An asparagine sits in the middle of this site on a DinB family protein, a polar side chain on a helical surface it shares with alanines, valines and a few charged residues. The binder facing it is an 82-residue miniprotein. The structures and binding outcomes described here all come from computation, and none has been measured.

Target sequence: MNHTATLYDFATQILASKVFFERSTSVLAEADSEFRPREEMMTVAQQVAHAAQTLNWFIDGASRPEGFDLNFEEESRIWREMKSLTAARVNFVAACERAVQFLRSRTPEELAHPLPPGPIMGGQPMSEIVWAMVEHTAHHRGALCVYARLLGKVPPMPYGG

Starting binder: MTEEELAEVKEAMSKKAAEIQDEVGPEKRFKVGSAFGKFIDIFAEASKYLPPEEAFKLASIVLDKAAKEIFTPEEYEKFFGN

This is the structural model for those sequences.
């Protein structure tokens, strides 16, 4: 029986999340890549790279028997070194496509199967990663909308064009 | 070169990056995306001054250099060989 809203399946939720992210952040350009409001904050490029890395992290964790990789120090090095918004966007689009392919290749039984034990979502159905990925992407979209306004740019409305 | 034609090249290169990323581990994934992002930046800038074919060749040289730094000879042949 269908347990999700009839307007969206899991892969469609990722695609919508991607569109919303791209629309609202579209005013940011390569020249903005290293902008940060304060020294201790992520840059524009790092925010996008981190969004991409987290999508990959959820898919990798859901795909492997060991579960989610908790080596956050090593993971943070990858996105911390990102200096180009264009490069970050390539990684984000690819991560979204990878997530969509993964979700579309799963059977309902696989999507209902418990994630490996662990402190992050352990024991929850695999499908629970979808709302987490959407929520996290929206978190970075919101932050980047603030960054855009600090740069004097107005984020487009994401939901209807 | 039109904005639409430039967007098509960007999309094609992003798709190629994603295809390679599906076949490599997490460590190489971002390096691949970054190399193709650099291609896109160089291509876009060069196309202001050069015919598209020449801009593509120039950007491809930079991408090829980055690919040789990322991949073993076997991987390079797999993804970039004839």
């Amino acid at each position: 029986m269908n347990h999700t809203a009839t307007l969206y399946d899991f892969a469609t939720q990722i695609l919508a999340s991607k569109v919303f992210f791209e629309r609202s952040t579209s005013v940011l350009a390569e020249a903005d890549s290293e902008f940060r409001p304060r020294e201790e904050m992520m840059t524009v490029a790092q925010q996008v790279a981190h969004a991409a890395q987290t999508l990959n992290w959820f898919i990798d964790g859901a795909s492997r028997p060991e579960g989610f990789d908790l080596n956050f120090e090593e993971e943070s090095r990858i996105w911390r070194e990102m200096k180009s918004l264009t490069a970050a966007r390539v990684n984000f689009v690819a991560a979204c496509e990878r997530a969509v392919q993964f979700l579309r290749s799963r059977t309902p039984e696989e999507l209902a199967h418990p994630l490996p034990p662990g402190p992050i979502m352990g024991g929850q159905p695999m499908s629970e990663i979808v709302w987490a990925m959407v929520e996290h992407t929206a978190h970075h979209r919101g932050a980047l909308c603030v960054y855009a306004r600090l740069l004097g740019k107005v984020p487009p409305m994401p939901y209807g064009g | 070169m039109t904005e639409e034609e430039l967007a098509e090249v960007k999309e094609a290169m992003s798709k190629k990056a994603a295809e390679i990323q599906d076949e490599v581990g997490p460590e190489k994934r971002f390096k691949v995306g970054s190399a193709f992002g650099k291609f896109i930046d160089i291509f876009a800038e060069a196309s202001k001054y050069l015919p598209p074919e020449e801009a593509f060749k120039l950007a491809s040289i930079v991408l090829d250099k980055a690919a040789k730094e990322i991949f073993t000879p076997e991987e390079y042949e797999k993804f970039f060989g004839n």

That asparagine is the target's Asn91. From the binder's first helix, Gln21 hydrogen bonds to it, while Ala18 rests against target Ala94. On the second helix, Phe30 lies among the target's Ala49, Ala52, Gln53, Ile78, Met82 and Asn91, Arg29 forms a salt bridge with target Asp60, and Ile40 and Asp41 meet target Thr86. Each variant is made from the best design so far, the incumbent, and compared with it.

## Pro26 to Ala and Arg29 to Asn

Changing the binder's Pro26 to Ala and Arg29 to Asn sharply decreases predicted affinity. Pro26 only grazes target Asp60, whereas Arg29 pairs with its charge. Asparagine is shorter and neutral, and the variant has no reliable placement on the target. The missing salt bridge is a plausible cause, though the replacements are not separated here.

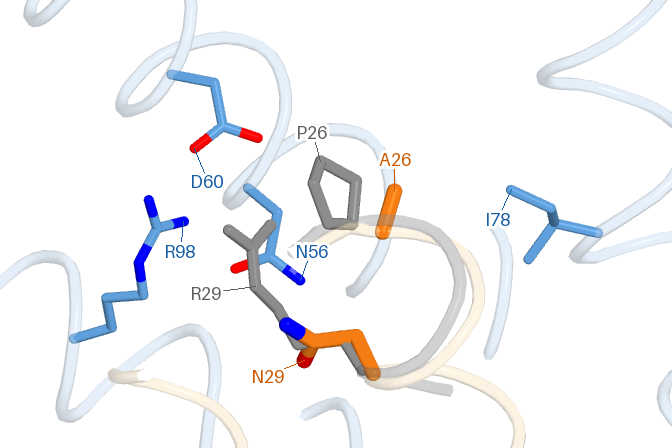
Arg29 to Asn and Pro26 to Ala laid onto the earlier pose, with old side chains in gray, new ones in orange, and target Asn56, Asp60, Ile78 and Arg98 in blue. Dashes in these pictures mark polar contacts in a single prediction; some don't hold up in repeat predictions, and the text doesn't count them.

## Gly33 to Phe

Gly33 to Phe, in the binder's second helix, is predicted to be severely damaging. The glycine lightly touches target Ala87, Val90 and Asn91, and with phenylalanine no convincing complex emerges. The helices probably pass too close here to admit a ring.

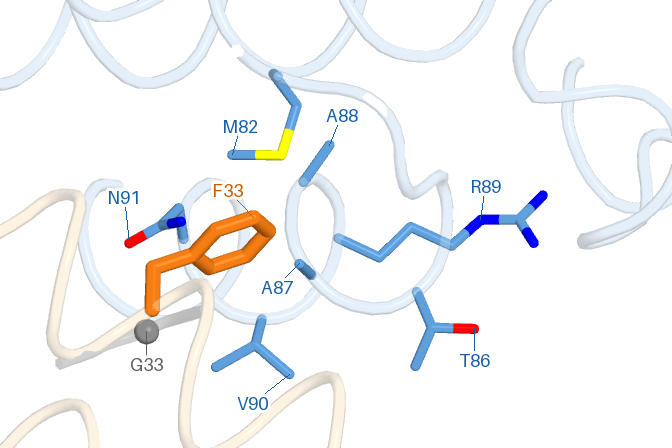
Gly33 to Phe overlaid on the earlier pose, beside target residues including Ala87, Val90 and Asn91.

## Ser14 to Asn

The calculation strongly disfavors Ser14 to Asn in the binder's first helix. Serine just brushes target Val90, yet its replacement leaves the binding mode uncertain. A larger polar group may fit poorly beside valine, but so faint a contact does not explain the size of the loss.

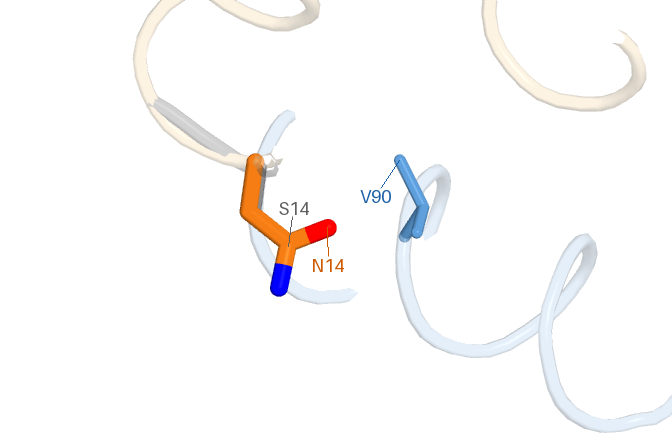
Ser14 to Asn superimposed on the earlier pose, next to target Val90.

## Ile40 to Leu

Predicted affinity is lower with Ile40 to Leu in the binder's second helix. Isoleucine sits against target Thr86, while the leucine variant cannot be placed with confidence. These side chains are equal in size and branch at different carbons, which suggests that shape matters here.

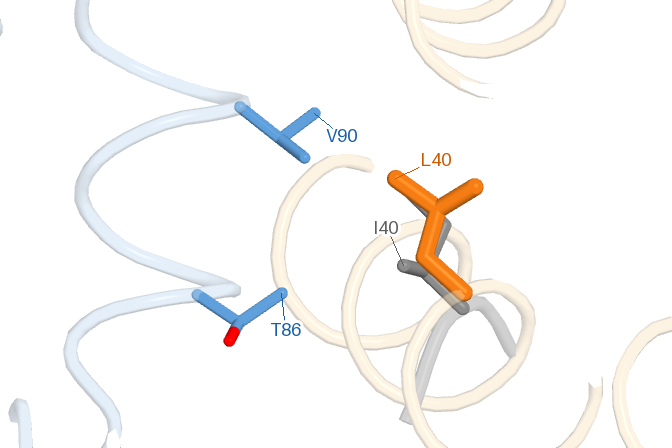
Ile40 to Leu, with target Thr86 and Val90.

## Lys10 to Tyr and Ile42 to Val

Together, the binder replacements Lys10 to Tyr and Ile42 to Val are predicted to boost binding. Lys10, in the first helix, has no lasting contact with the target. Tyrosine lies against target Arg89 and Val93 and hydrogen bonds to the Arg89 backbone, a combination suited to a ring tipped with a hydroxyl. Position 42 makes no steady contact in either form, so tyrosine is the likelier contributor, although it is not tested alone. Both replacements enter the new incumbent.

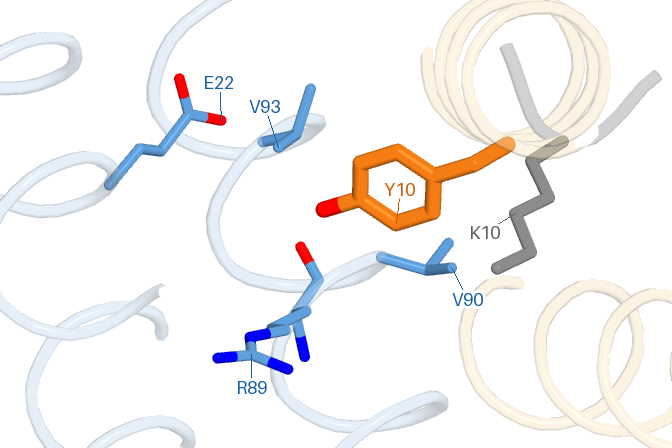
Lys10 to Tyr, with target Glu22, Arg89, Val90 and Val93.

## Ala18 to Glu and Gly33 to Thr

Predicted affinity decreases steeply when the binder takes Ala18 to Glu and Gly33 to Thr. In the incumbent, Ala18 nestles against target Ala94 and Glu97, and Gly33 skims the same helix. The variant has no dependable bound arrangement. Glutamate could repel Glu97 and threonine could crowd the close approach, so either may be responsible.

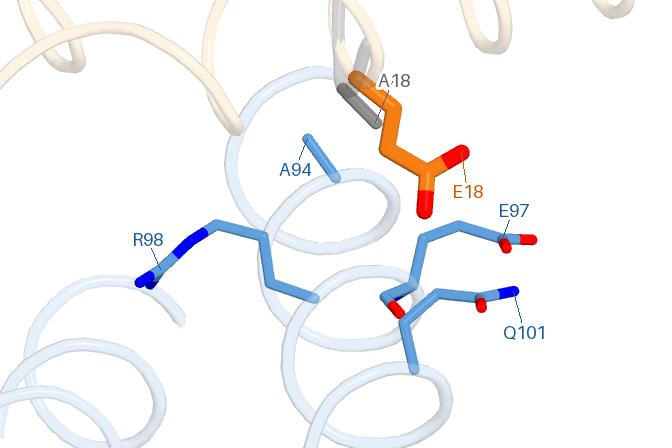
Ala18 to Glu laid onto the earlier pose, near target Ala94, Glu97, Arg98 and Gln101.

## Phe30 to Asp and Gly33 to Glu

Pairing Phe30 to Asp with Gly33 to Glu on the binder is predicted to diminish binding greatly. The ring that covered target Ile78, Met82 and their neighbors is gone, and no well-defined complex remains. Both new side chains are acidic, and burying them against this largely nonpolar patch would probably strip away water with little compensation.

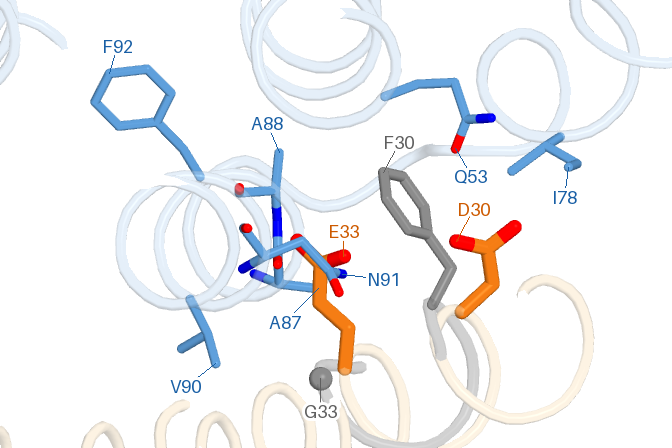
Phe30 to Asp and Gly33 to Glu on the earlier pose, among target residues including Gln53, Ile78, Val90 and Asn91.

## Ile40 to Tyr

The binder replacement Ile40 to Tyr is disfavored by the calculation. Isoleucine's contact with target Thr86 disappears, and tyrosine finds no stable substitute. Taken with the leucine result, this hints that a side chain branched close to the backbone suits the spot.

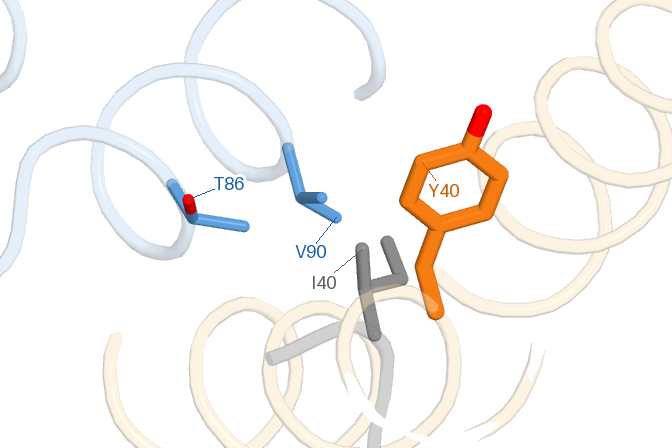
Ile40 to Tyr beside target Thr86 and Val90.

## Ala18 to Val

With the binder's Ala18 changed to Val, predicted affinity is much lower. Valine still touches target Ala94 and Glu97, but the surroundings change. Binder Ser14 loses its contact with target Val93, and binder Asp22 loses its salt bridge to target Arg98. A new hydrogen bond from binder Ser34 to target Asn91 does not make up the difference. The extra bulk seems to nudge the first helix out of its seat.

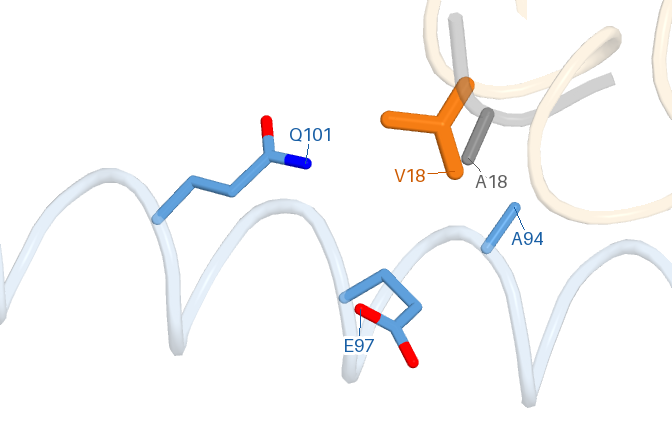
Ala18 to Val, with target Ala94, Glu97 and Gln101.

## Glu11 to Arg and Asp22 to Thr

Glu11 to Arg and Asp22 to Thr, both in the binder's first helix, are together predicted to be damaging. The first removes a negative charge near target Glu22, but the arginine finds no steady partner. The second trades the salt bridge with target Arg98 for a glancing touch on Gln101. That loss may outweigh any relief from repulsion.

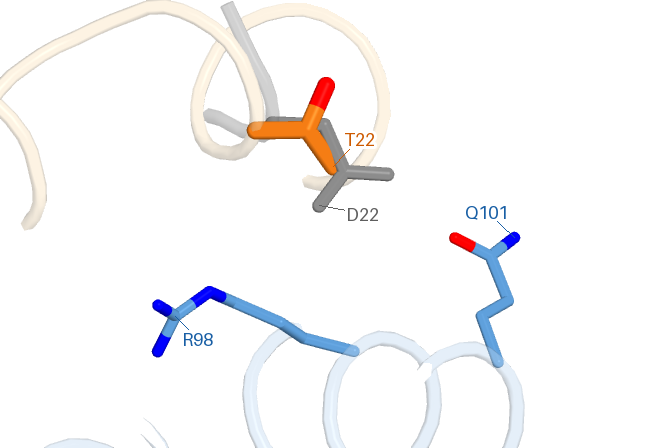
Asp22 to Thr near target Arg98 and Gln101.

## Arg29 to Thr and Phe30 to Ala

A binder carrying Arg29 to Thr and Phe30 to Ala has far lower predicted affinity. Threonine cannot reproduce the salt bridge to target Asp60, and alanine offers only a methyl group to the patch around target Ile78 and Met82. The variant's position on the target becomes uncertain, and both losses could contribute.

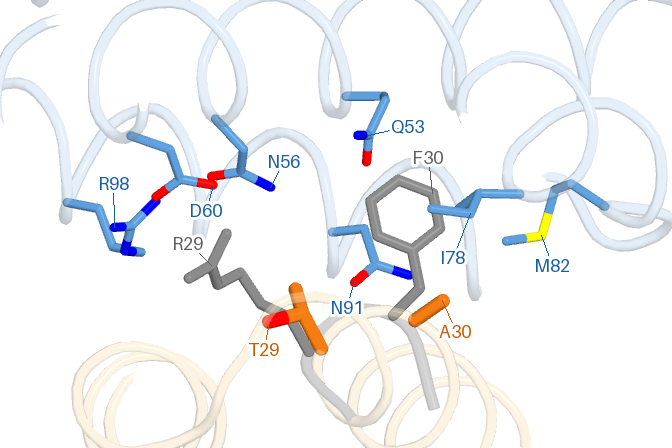
Phe30 to Ala and Arg29 to Thr overlaid on the earlier pose, with target residues including Asp60, Ile78, Met82 and Arg98.

## Phe30 to Leu

Predicted affinity increases with the binder replacement Phe30 to Leu. Leucine gives up contact with target Ala49, Ala52 and Gln53, keeps Ile78, Met82 and Asn91, and adds Trp79. The hydrogen bond from its backbone to Asn91 survives, and neighboring binder Arg29 now leans on target Asn56. A smaller hydrophobic side chain apparently settles more comfortably here than the flat ring. This variant becomes the incumbent.

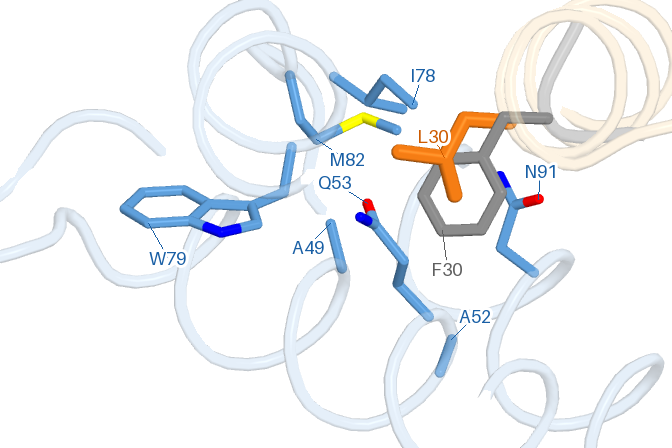
Phe30 to Leu among target Ala49, Ala52, Gln53, Ile78, Trp79, Met82 and Asn91.

## Phe43 to Leu

Phe43 to Leu, farther along the binder's second helix, is predicted to be advantageous. Neither side chain makes sustained contact with the target, although binder Asp22 gains packing against target Arg98. A small adjustment within the binder might be responsible, but the contacts offer no direct explanation. Leu43 is carried forward.

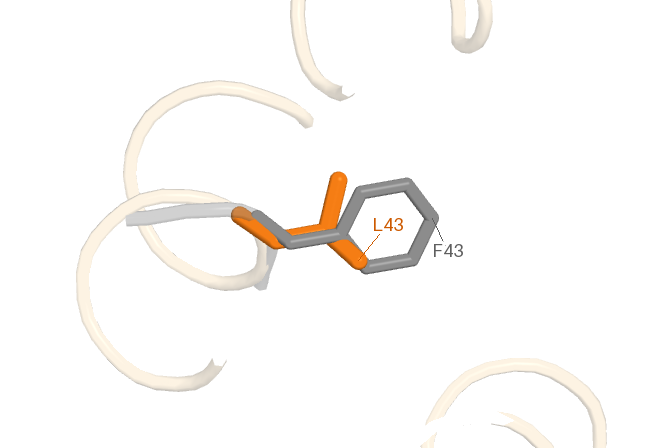
Phe43 to Leu, with no target residue close enough to draw.

## Gln21 to Trp and Pro26 to His

The calculation heavily disfavors combining Gln21 to Trp and Pro26 to His on the binder. Gln21 hydrogen bonds to target Asn91, while Pro26 lightly brushes target Asp60 and Ile78. With both enlarged, no trustworthy docking is found. Tryptophan probably cannot mimic the slim amide, and histidine may add crowding of its own.

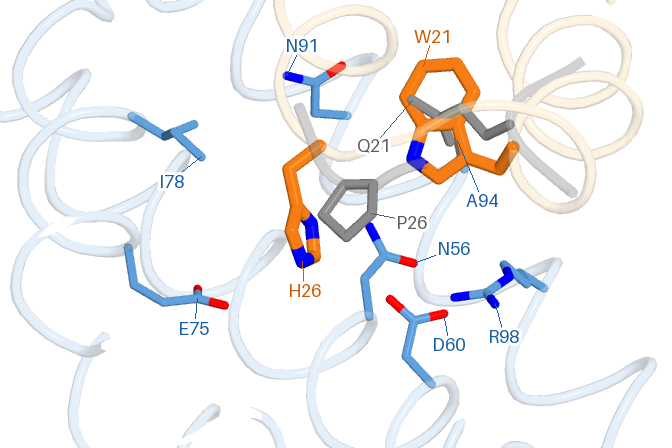
Gln21 to Trp and Pro26 to His, with target residues including Asp60, Ile78, Asn91 and Ala94.

## Arg29 to Ala

On its own, the binder's Arg29 to Ala causes a large decrease in predicted affinity. Arginine lies against target Asn56 and bridges to Asp60, and without it the complex is poorly defined. This isolates the arginine's importance: its reach and charge appear well worth the cost of sitting near the target's positive Arg98.

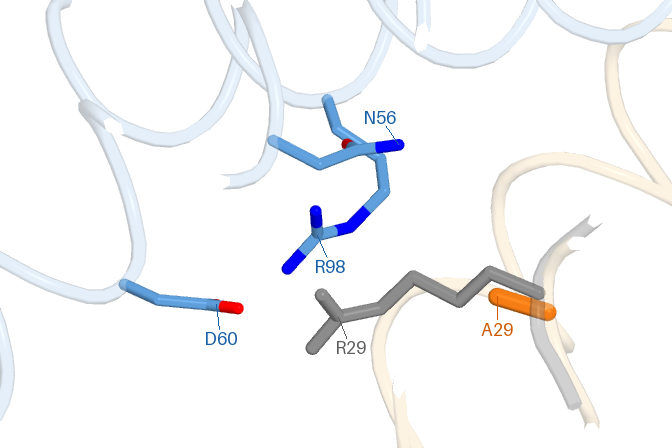
Arg29 to Ala laid onto the earlier pose, with target Asn56, Asp60 and Arg98.

## Gly25 to Ala and Phe71 to Leu

Gly25 to Ala and Phe71 to Leu, both in binder loops, are jointly favored by the calculation. Neither position holds a target contact before or after, so the contacts do not account for the gain. Alanine might stiffen the turn between the binding helices, but its effect cannot be separated from the leucine's. Both join the incumbent.

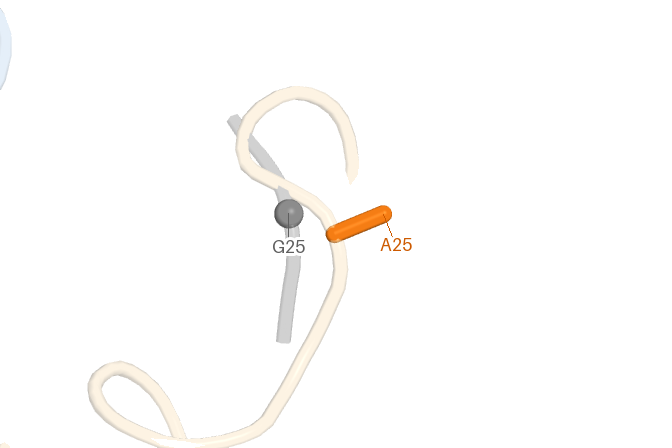
Gly25 to Ala, with no target residue near enough to show.

## Glu11 to Asp and Asp22 to Leu

Changing the binder's Glu11 to Asp and Asp22 to Leu is predicted to diminish binding severely. In this incumbent, Glu11 forms a salt bridge with target Lys18, whereas the shorter aspartate sits near the like-charged target Glu97. Leu22 still touches target Arg98 but cannot pair with its charge, and binder Ala18 loses contact with Glu97. Poorer charge matching along the first helix is the likely cause, and the incumbent stands.

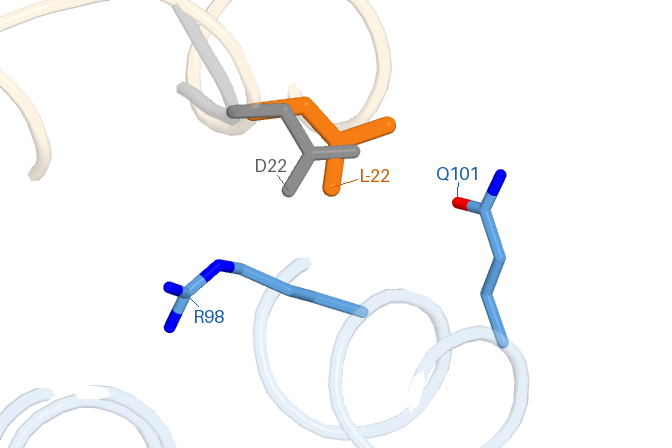
Asp22 to Leu beside target Arg98 and Gln101.

## The resulting design

The best design carries Lys10 to Tyr, Gly25 to Ala, Phe30 to Leu, Ile42 to Val, Phe43 to Leu and Phe71 to Leu. Its predicted affinity is far higher than the starting binder's, and its interface is modelled with confidence.

Final binder: MTEEELAEVYEAMSKKAAEIQDEVAPEKRLKVGSAFGKFIDVLAEASKYLPPEEAFKLASIVLDKAAKEILTPEEYEKFFGN

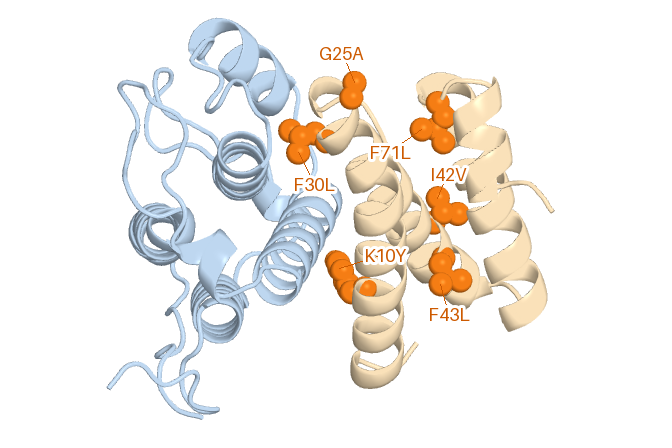
The whole final complex, with the target in pale blue, the binder in pale orange, and side chains that differ from the start as orange spheres.

## What this target wants

The predictions favor a pair of binder helices fitted closely around target Asn91, with hydrogen bonds to it from Gln21 and the backbone of residue 30. On the binder's second helix, they favor arginine at 29 to reach target Asp60, a hydrophobic residue at 30 against target Ile78 and Trp79, with leucine preferred to phenylalanine, and isoleucine at 40 against target Thr86.

On the first helix, the favored design has tyrosine at 10, which ends up against target Thr86 and Val90, and acidic residues at 11 and 22 facing target Lys18 and Arg98. These preferences, like that for Gln21, rest on paired replacements and are less certain.

Where the surfaces approach closely, the calculation prefers the binder's small Ser14, Ala18 and Gly33. It disfavors adding bulk there, placing acids at 30 and 33 together, and giving up the salt bridges. With those features preserved, replacements that make no steady contact with the target can still raise predicted affinity.